Client: A tyrosine on a target helix meets two of my antibody Fv's heavy-chain loops. The target is a tail fiber assembly protein from the pseudomallei group.

Target: MITNEQLTFCVQQLYPGTANGQDYWIGHAVDANGNQRAPAAIFRWGRTDLRPPAPSEIGPLWAQYERAFNSMKADRAARNRREALLKAADAAVGRAADAGMDPTPFRKYRQALRDITAQSGYPMSIDWPEEPTI

Starting Fv: VH: QVQLVQSGAEVKKPGSSVKVSCKASGYTFKGYPSHWVRQAPGQGLEWIGYILLKLGVTEYNQNFKDKATITADESTNTAYMELSSLRSEDTAFYFCARMKHGFAYWGQGTTVTVSS VL: DIQLTQSPSSLSASVGDRVTMSCKSSQSIYHEVAGGDALAWYQQKPGKAPKLLIYWASKLQSGVPSRFSGSGSGTDFTLTISSLQPEDIATYYCHQYFNLSTFGGGTKLEIK

Co-folded model of the target and the binder:
């Protein structure tokens, strides 16, 4: 089921430099829990100098970009998670040093976090290192 | 008009590397994947990989992961493919192509010859 | 990994003949969002880059003669030349772009 972000990407491939919320408005129906229940659609088109894309154009276009788009999203999500885990690990190294503990397990953990981009399954399948216990 | 113009023929010794270029014109370069395909003499087409700058994505055929490196330069609208640790079996035509409902646009091809 | 098997590997026919060739995928390449099969056919003449003939299994590329047509769905696909012309001497490749890209081994077409 195509999302608002995915449909926006497709429209931007047809019309570079255009934006959702400026040149067109994209939305989707949600269920009682706020989850998407219908494909995203263009409900307002604001560019009278441009032809609105036909729905039949969007599906094939999305199909051609889908893998690259999903890989990009997975990479961004992984990097965001890594950044949060690295911040927590930095604090843990400081606490271990203050308590007179050996910080080596936390330093190895930080290095394993930095190295996730070298894993053969990255970014679609990631083996996340486990945080050391004190 | 969409055009893809590749760099000239290369003759290389085994163990060296080569970098082939593909200059694009007539479209928004960073918005479309640039693909690389090889064809050994008398053989079929092999897909190598692609780069899509807009999304920051590069993907490879598993058989080429340790052989090929695909990059691109948006400021010159040029895609590159570097082949490392060249062997005689890397002797082939190398094509760049642009994906849109299949490969509608191809470069003219670059011959890479690896001989001792 | 999606493999494409083309048959026959070579084919000989006379001008005016109806020619068919096959491409079989190891798994379905039907894309539900696109509503079609992600398969292309190419013609390649010696020393030249491939030329796109058919995309989405059955859609004719602009500038390609109407004697070329594509058919099939799921895993089994056919390229047809309704009336063979002398300029159709070439090797023909199928290509899936459902998941990354894979080419078939090719069908070499010769004129008797």
């Amino acid at each position: 089921m195509i999302t608002n972000e995915q449909l926006t990407f497709c429209v931007q491939q047809l019309y570079p430099g255009t934006a959702n919320g400026q040149d067109y408005w994209i939305g989707h129906a949600v269920d009682a829990n706020g989850n998407q229940r219908a494909p995203a659609a263009i409900f307002r088109w604001g560019r009278t100098d441009l032809r609105p894309p036909a729905p039949s154009e969007i599906g094939p276009l999305w199909a051609q970009y889908e893998r690259a788009f999903n890989s990009m999203k997975a990479d961004r999500a992984a990097r965001n998670r890594r950044e949060a885990l690295l911040k927590a690990a930095d604090a843990a190294v400081g606490r271990a040093a203050d308590a007179g503990m050996d910080p080596t397990p936390f330093r190895k953990y930080r290095q394993a976090l930095r190295d996730i981009t070298a894993q053969s399954g990255y970014p679609m399948s990631i083996d996340w290192p486990e945080e050391p216990t004190i | 008009q969409v055009q893809l113009v590749q760099s000239g023929a290369e003759v290389k010794k085994p163990g060296s590397s080569v970098k082939v270029s593909c200059k694009a014109s007539g479209y928004t370069f960073k918005g479309y994947p640039s693909h690389w395909v090889r064809q050994a003499p008398g053989q079929g087409l092999e897909w190598i990989g692609y780069i899509l700058l807009k999304l920051g994505v590069t993907e490879y055929n598993q058989n080429f992961k340790d052989k090929a490196t695909i990059t691109a330069d948006e400021s010159t609208n040029t895609a590159y493919m570097e082949l490392s640790s060249l062997r005689s079996e890397d002797t082939a035509f190398y094509f760049c192509a642009r994906m849109k409902h299949g490969f509608a646009y191809w470069g003219q091809g670059t011959t890479v010859t690896v001989s001792s | 990994d999606i493999q494409l098997t083309q048959s026959p590997s070579s084919l000989s026919a006379s001008v005016g003949d109806r020619v068919t060739m096959s491409c079989k995928s190891s798994q379905s390449i039907y894309h539900e969002v696109a509503g079609g099969d992600a398969l292309a056919w190419y013609q390649q003449k010696p020393g030249k880059a491939p030329k796109l003939l058919i995309y989405w299994a059955s859609k004719l590329q602009s500038g390609v003669p109407s004697r070329f047509s594509g058919s099939g769905s799921g895993t089994d696909f056919t390229l047809t030349i309704s009336s063979l012309q002398p300029e159709d001497i070439a090797t023909y490749y199928c290509h899936q772009y459902f998941n990354l890209s894979t080419f078939g081994g090719g069908t070499k077409l010769e004129i008797k």

Consultant: That is Y65. I label antibody residues heavy or light, numbered sequentially along each chain; unlabelled residues are the target's. Every structure and binding effect here is computed, not measured.

Client: What about heavy H to L at position 101, with light A to S at 34, N to R at 99 and L to G at 100?

Consultant: Heavy H101 hydrogen-bonds to Q64 and, like light A34, touches P60. Light N99 hydrogen-bonds to R67, which light L100 lies against. Predicted affinity is far lower. No reliable pose emerges to explain why.

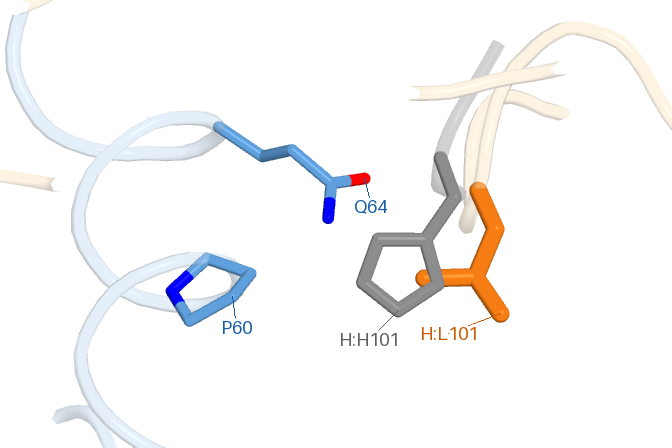
Heavy H to L at position 101, overlaid on the earlier pose by P60 and Q64, with old side chain gray, new orange and target blue. Here and below, any dashes link polar atoms that lie close in one sampled model; the text counts only contacts that most of the models share.

Client: And heavy P to I at position 33, with light F to Y at 98?

Consultant: The proline rests on Y65; the phenylalanine has no stable contact. This mutant is a better predicted binder and becomes the incumbent, the base for further swaps. Contacts at both positions are essentially unchanged, leaving the gain unexplained.

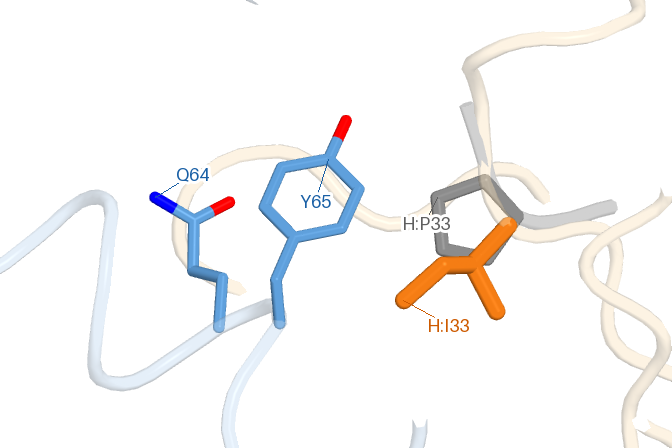
Heavy P to I at position 33, beside Q64 and Y65.

Client: Heavy V to S at position 57?

Consultant: The valine covers A68 and M72. The swap is predicted to be strongly deleterious. Serine hydrogen-bonds to A68's backbone, apparently a poor trade for nonpolar packing.

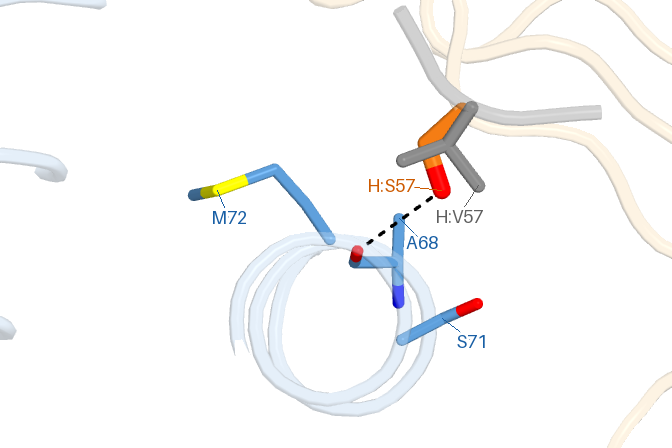
Heavy V to S at position 57, near A68, S71 and M72.

Client: Heavy G to W at position 31 and L to Y at 52, plus light A to G at 34 and L to V at 100?

Consultant: Heavy G31's backbone hydrogen-bonds to Y65, heavy L52 touches Y65 and A68, and light A34 and L100 meet P60 and R67 respectively. Predicted affinity is much lower. Tryptophan reaches P16, tyrosine adds F9 and Q13, glycine makes scant contact and valine keeps R67. Lost hydrogen bonds to Y65 and R67 may outweigh the additions.

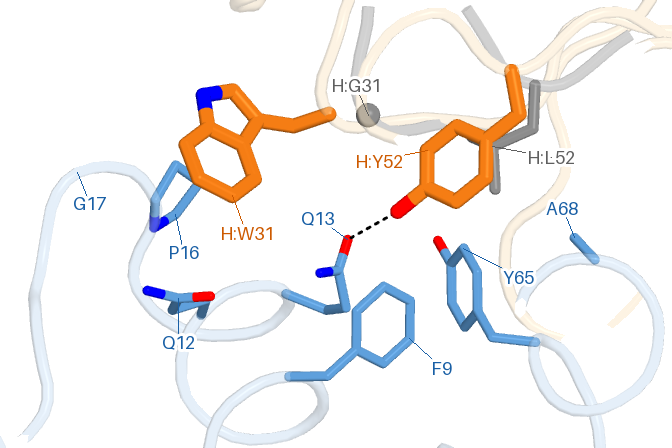
Heavy G to W at position 31 and L to Y at 52, among F9, Q13, P16 and Y65.

Client: How about heavy L to R at position 55 and V to S at 57?

Consultant: Together the originals cover F9, A68, F69 and M72. The mutant is a far poorer predicted binder. Its placement is uncertain, but polar side chains probably suit this greasy patch badly.

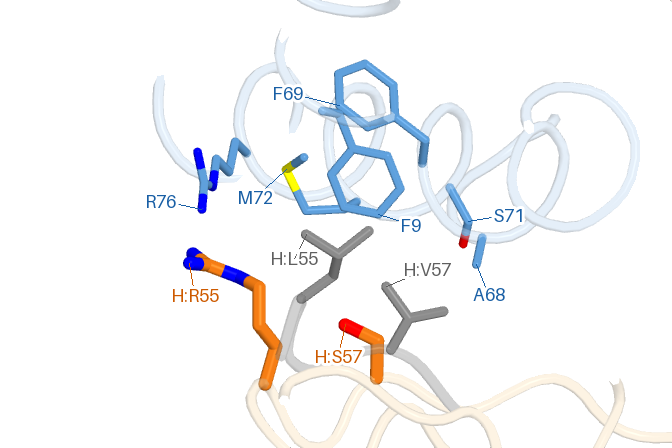
Heavy L to R at position 55 and V to S at 57, overlaid near F9, F69 and M72.

Client: Heavy F to I at position 29 and K to Q at 54, with light V to Y at 33 and N to Q at 99?

Consultant: Heavy F29 has no lasting contact, heavy K54 grazes Q12 and Q13, light V33 touches W62, and light N99 bonds to R67. Predicted affinity is higher, making this the incumbent. Light Y33 spans I2, I58, G59 and W62, while both glutamines only brush the target and heavy H101 loses its Q64 bond. The ring's reach plausibly helps, though no swap is isolated.

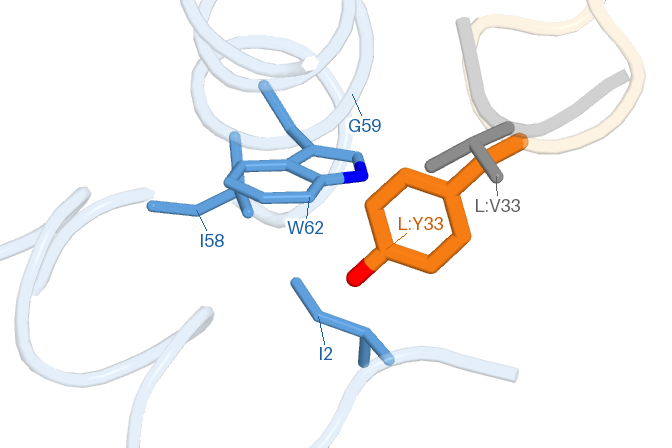
Light V to Y at position 33, with I2, I58, G59 and W62.

Client: Heavy Q to K at position 54 and H to L at 101, plus light H to Y at 31 and Y to I at 33?

Consultant: Both heavy residues merely skim the target. Light H31 touches A63 and hydrogen-bonds to E66; light Y33 covers the W62 patch. The combination is predicted to be deleterious. Light Y31 preserves the histidine's contacts, but light I33 keeps only W62, a likely cost.

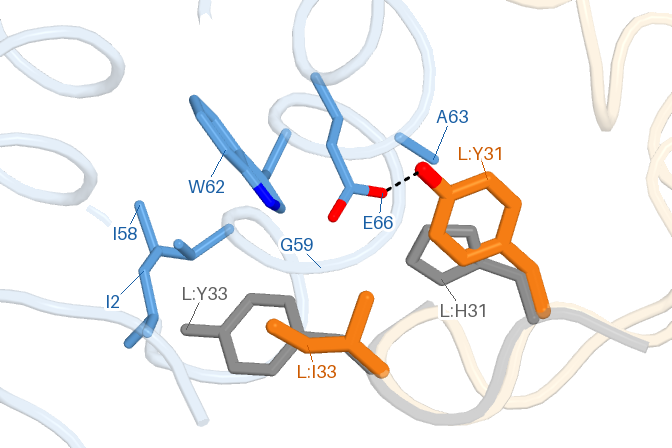
Light H to Y at position 31 and Y to I at 33, near I2, W62 and E66.

Client: What of heavy I to E at position 33 and L to W at 55?

Consultant: The isoleucine lies against Q64 and Y65, the leucine against F9, F69 and M72. Predicted affinity is far lower. Without a dependable pose, buried charge and crowding are only guesses.

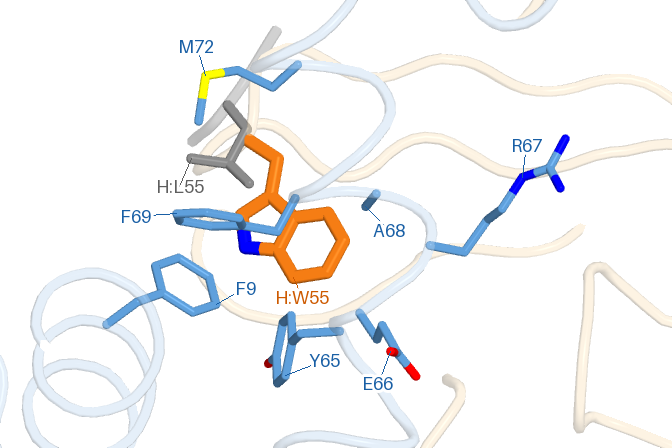
Heavy L to W at position 55, overlaid near F9, F69 and M72.

Client: Heavy I to W at position 33, with light H to F at 31, Q to D at 99 and L to Y at 100?

Consultant: Heavy I33 meets Q64 and Y65, light H31 meets A63 and E66, and the others border R67. This is a much poorer predicted binder. The pose is unresolved; added bulk or phenylalanine's inability to hydrogen-bond could contribute.

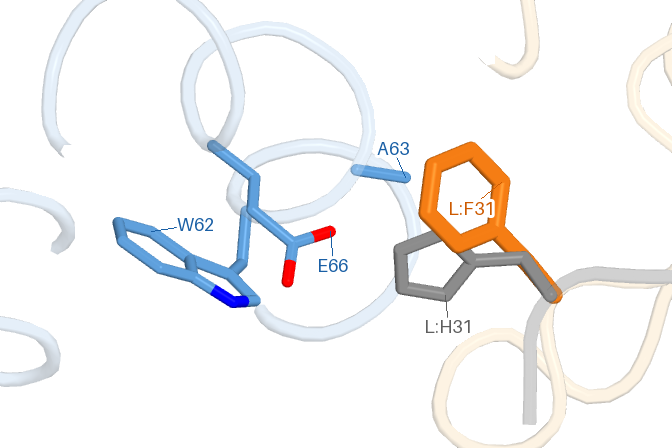
Light H to F at position 31, overlaid beside W62, A63 and E66.

Client: All on the heavy chain, Y to S at position 50, L to I at 55, E to P at 59 and K to Q at 100?

Consultant: In order, the originals touch A68, cover the F69 patch, salt-bridge R67 and graze Q64. These swaps are predicted to be severely deleterious. No trustworthy pose results, though proline cannot keep a salt bridge.

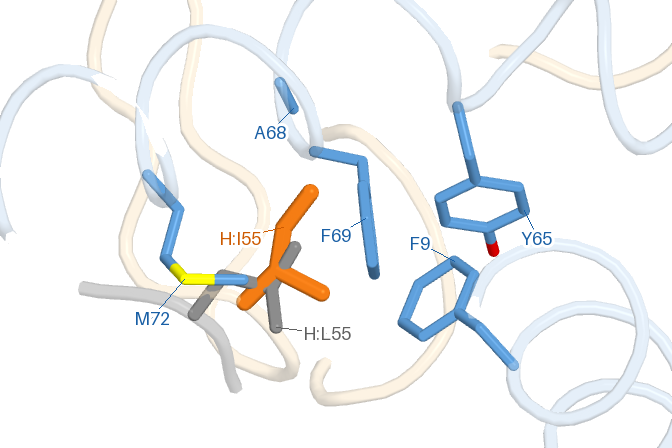
Heavy L to I at position 55, overlaid near F9, F69 and M72.

Client: Heavy Y to I at position 32?

Consultant: The tyrosine just brushes Y65. The swap is predicted to be about neutral, so the incumbent stays. Isoleucine is equally peripheral, suggesting the ring contributes little.

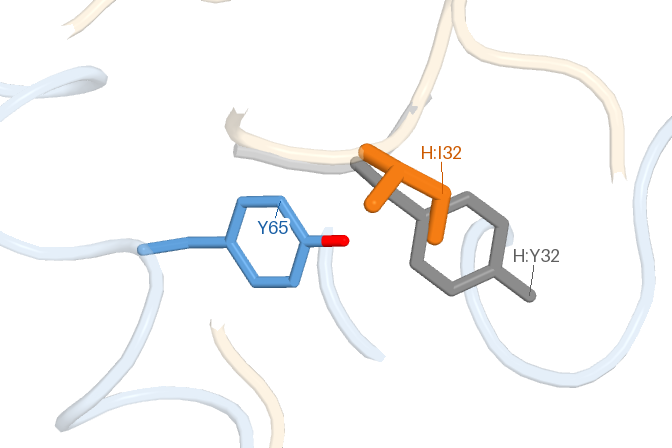
Heavy Y to I at position 32, beside Y65.

Client: Heavy I to F at position 33, with light A to Y at 34, W to M at 56 and L to R at 100?

Consultant: Heavy I33 contacts Q64 and Y65. Light W56 covers P60 and A63, which light A34 skims, and light L100 meets R67. Predicted affinity is lower. Phenylalanine adds A68 and tyrosine rests on A63, but methionine disengages and light Y33 loses I2 and I58. Those losses, or the new arginine repelling R67, may be responsible.

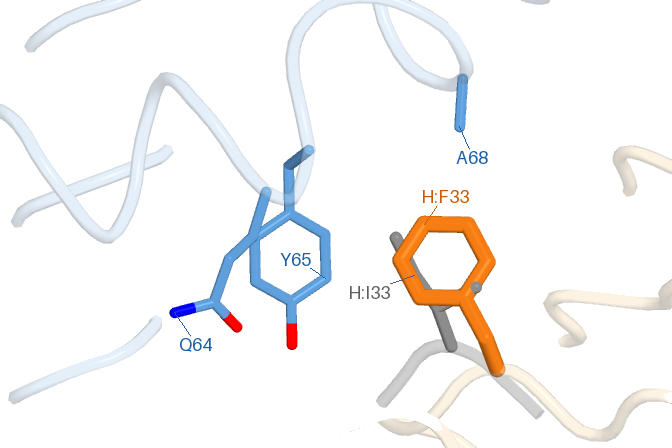
Heavy I to F at position 33, with Q64, Y65 and A68.

Client: Light A to V at position 38?

Consultant: The alanine has no consistent target contact. The swap is predicted to be beneficial and joins the incumbent. Valine has none either, yet light Q99 now hydrogen-bonds to R67 and heavy Q62 reaches S120, while heavy V57 leaves A68. Perhaps it shifts the loops indirectly.

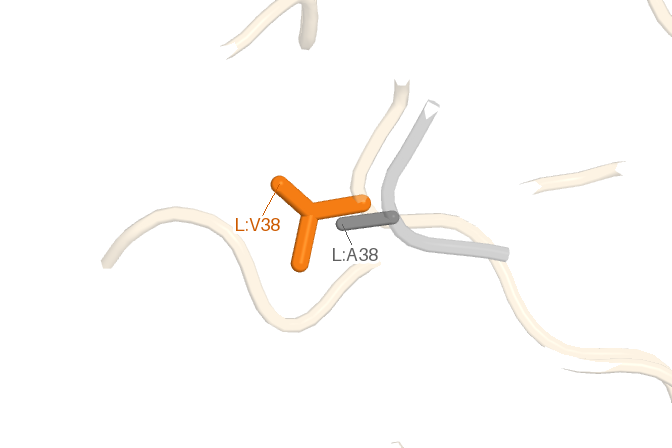
Light A to V at position 38, with no target residue close enough to draw.

Client: Heavy I to Q at position 33 and V to M at 57, plus light Y to M at 33 and L to D at 100?

Consultant: The originals contact Y65, M72, the W62 patch and R67 respectively. The mutant is a far poorer predicted binder. It has no reliable pose, possibly because several packing contacts change together.

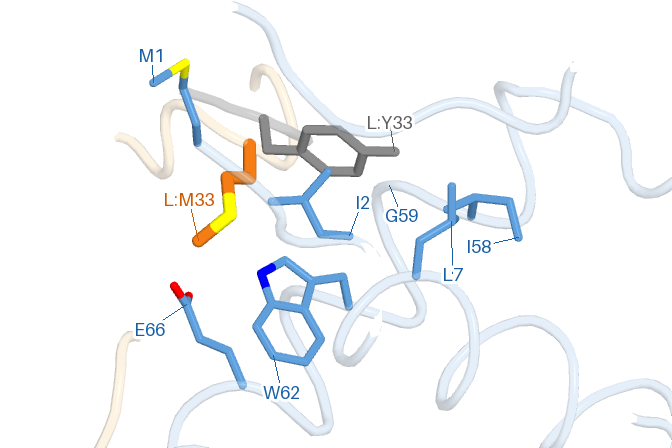
Light Y to M at position 33, overlaid near I2, I58 and W62.

Client: Which design comes out best?

Consultant: The incumbent carrying heavy I29, I33 and Q54 with light Y33, V38, Y98 and Q99. Its predicted affinity is far higher than the start's, and its interface is confidently modelled.

Final Fv: VH: QVQLVQSGAEVKKPGSSVKVSCKASGYTIKGYISHWVRQAPGQGLEWIGYILLQLGVTEYNQNFKDKATITADESTNTAYMELSSLRSEDTAFYFCARMKHGFAYWGQGTTVTVSS VL: DIQLTQSPSSLSASVGDRVTMSCKSSQSIYHEYAGGDVLAWYQQKPGKAPKLLIYWASKLQSGVPSRFSGSGSGTDFTLTISSLQPEDIATYYCHQYYQLSTFGGGTKLEIK

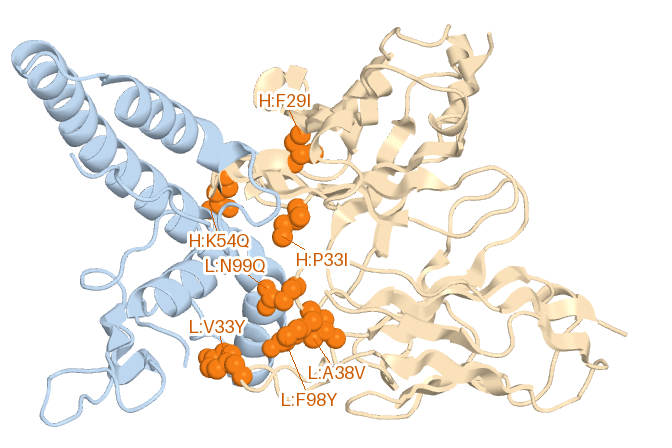
The final complex, target pale blue and binder pale orange, with changed side chains as orange spheres.

Client: So what does this target want?

Consultant: The predictions favor moderately sized nonpolar side chains at heavy 55 and 57, against F9, F69 and M72, with heavy I33, heavy L52 and heavy G31's backbone around Y65. They favor aromatics at light 33, over the W62 patch, and light 56, over P60 and A63. Light H31 supplies a hydrogen bond to E66, while R67 takes acidic heavy E59, polar light Q99 and nonpolar light L100. Valine suits light 38, just off the interface.

Avoid serine at heavy 57. Less certainly, since these swaps come in groups, avoid charge or large rings at heavy 33 and 55, and replacing the leucine at light 100.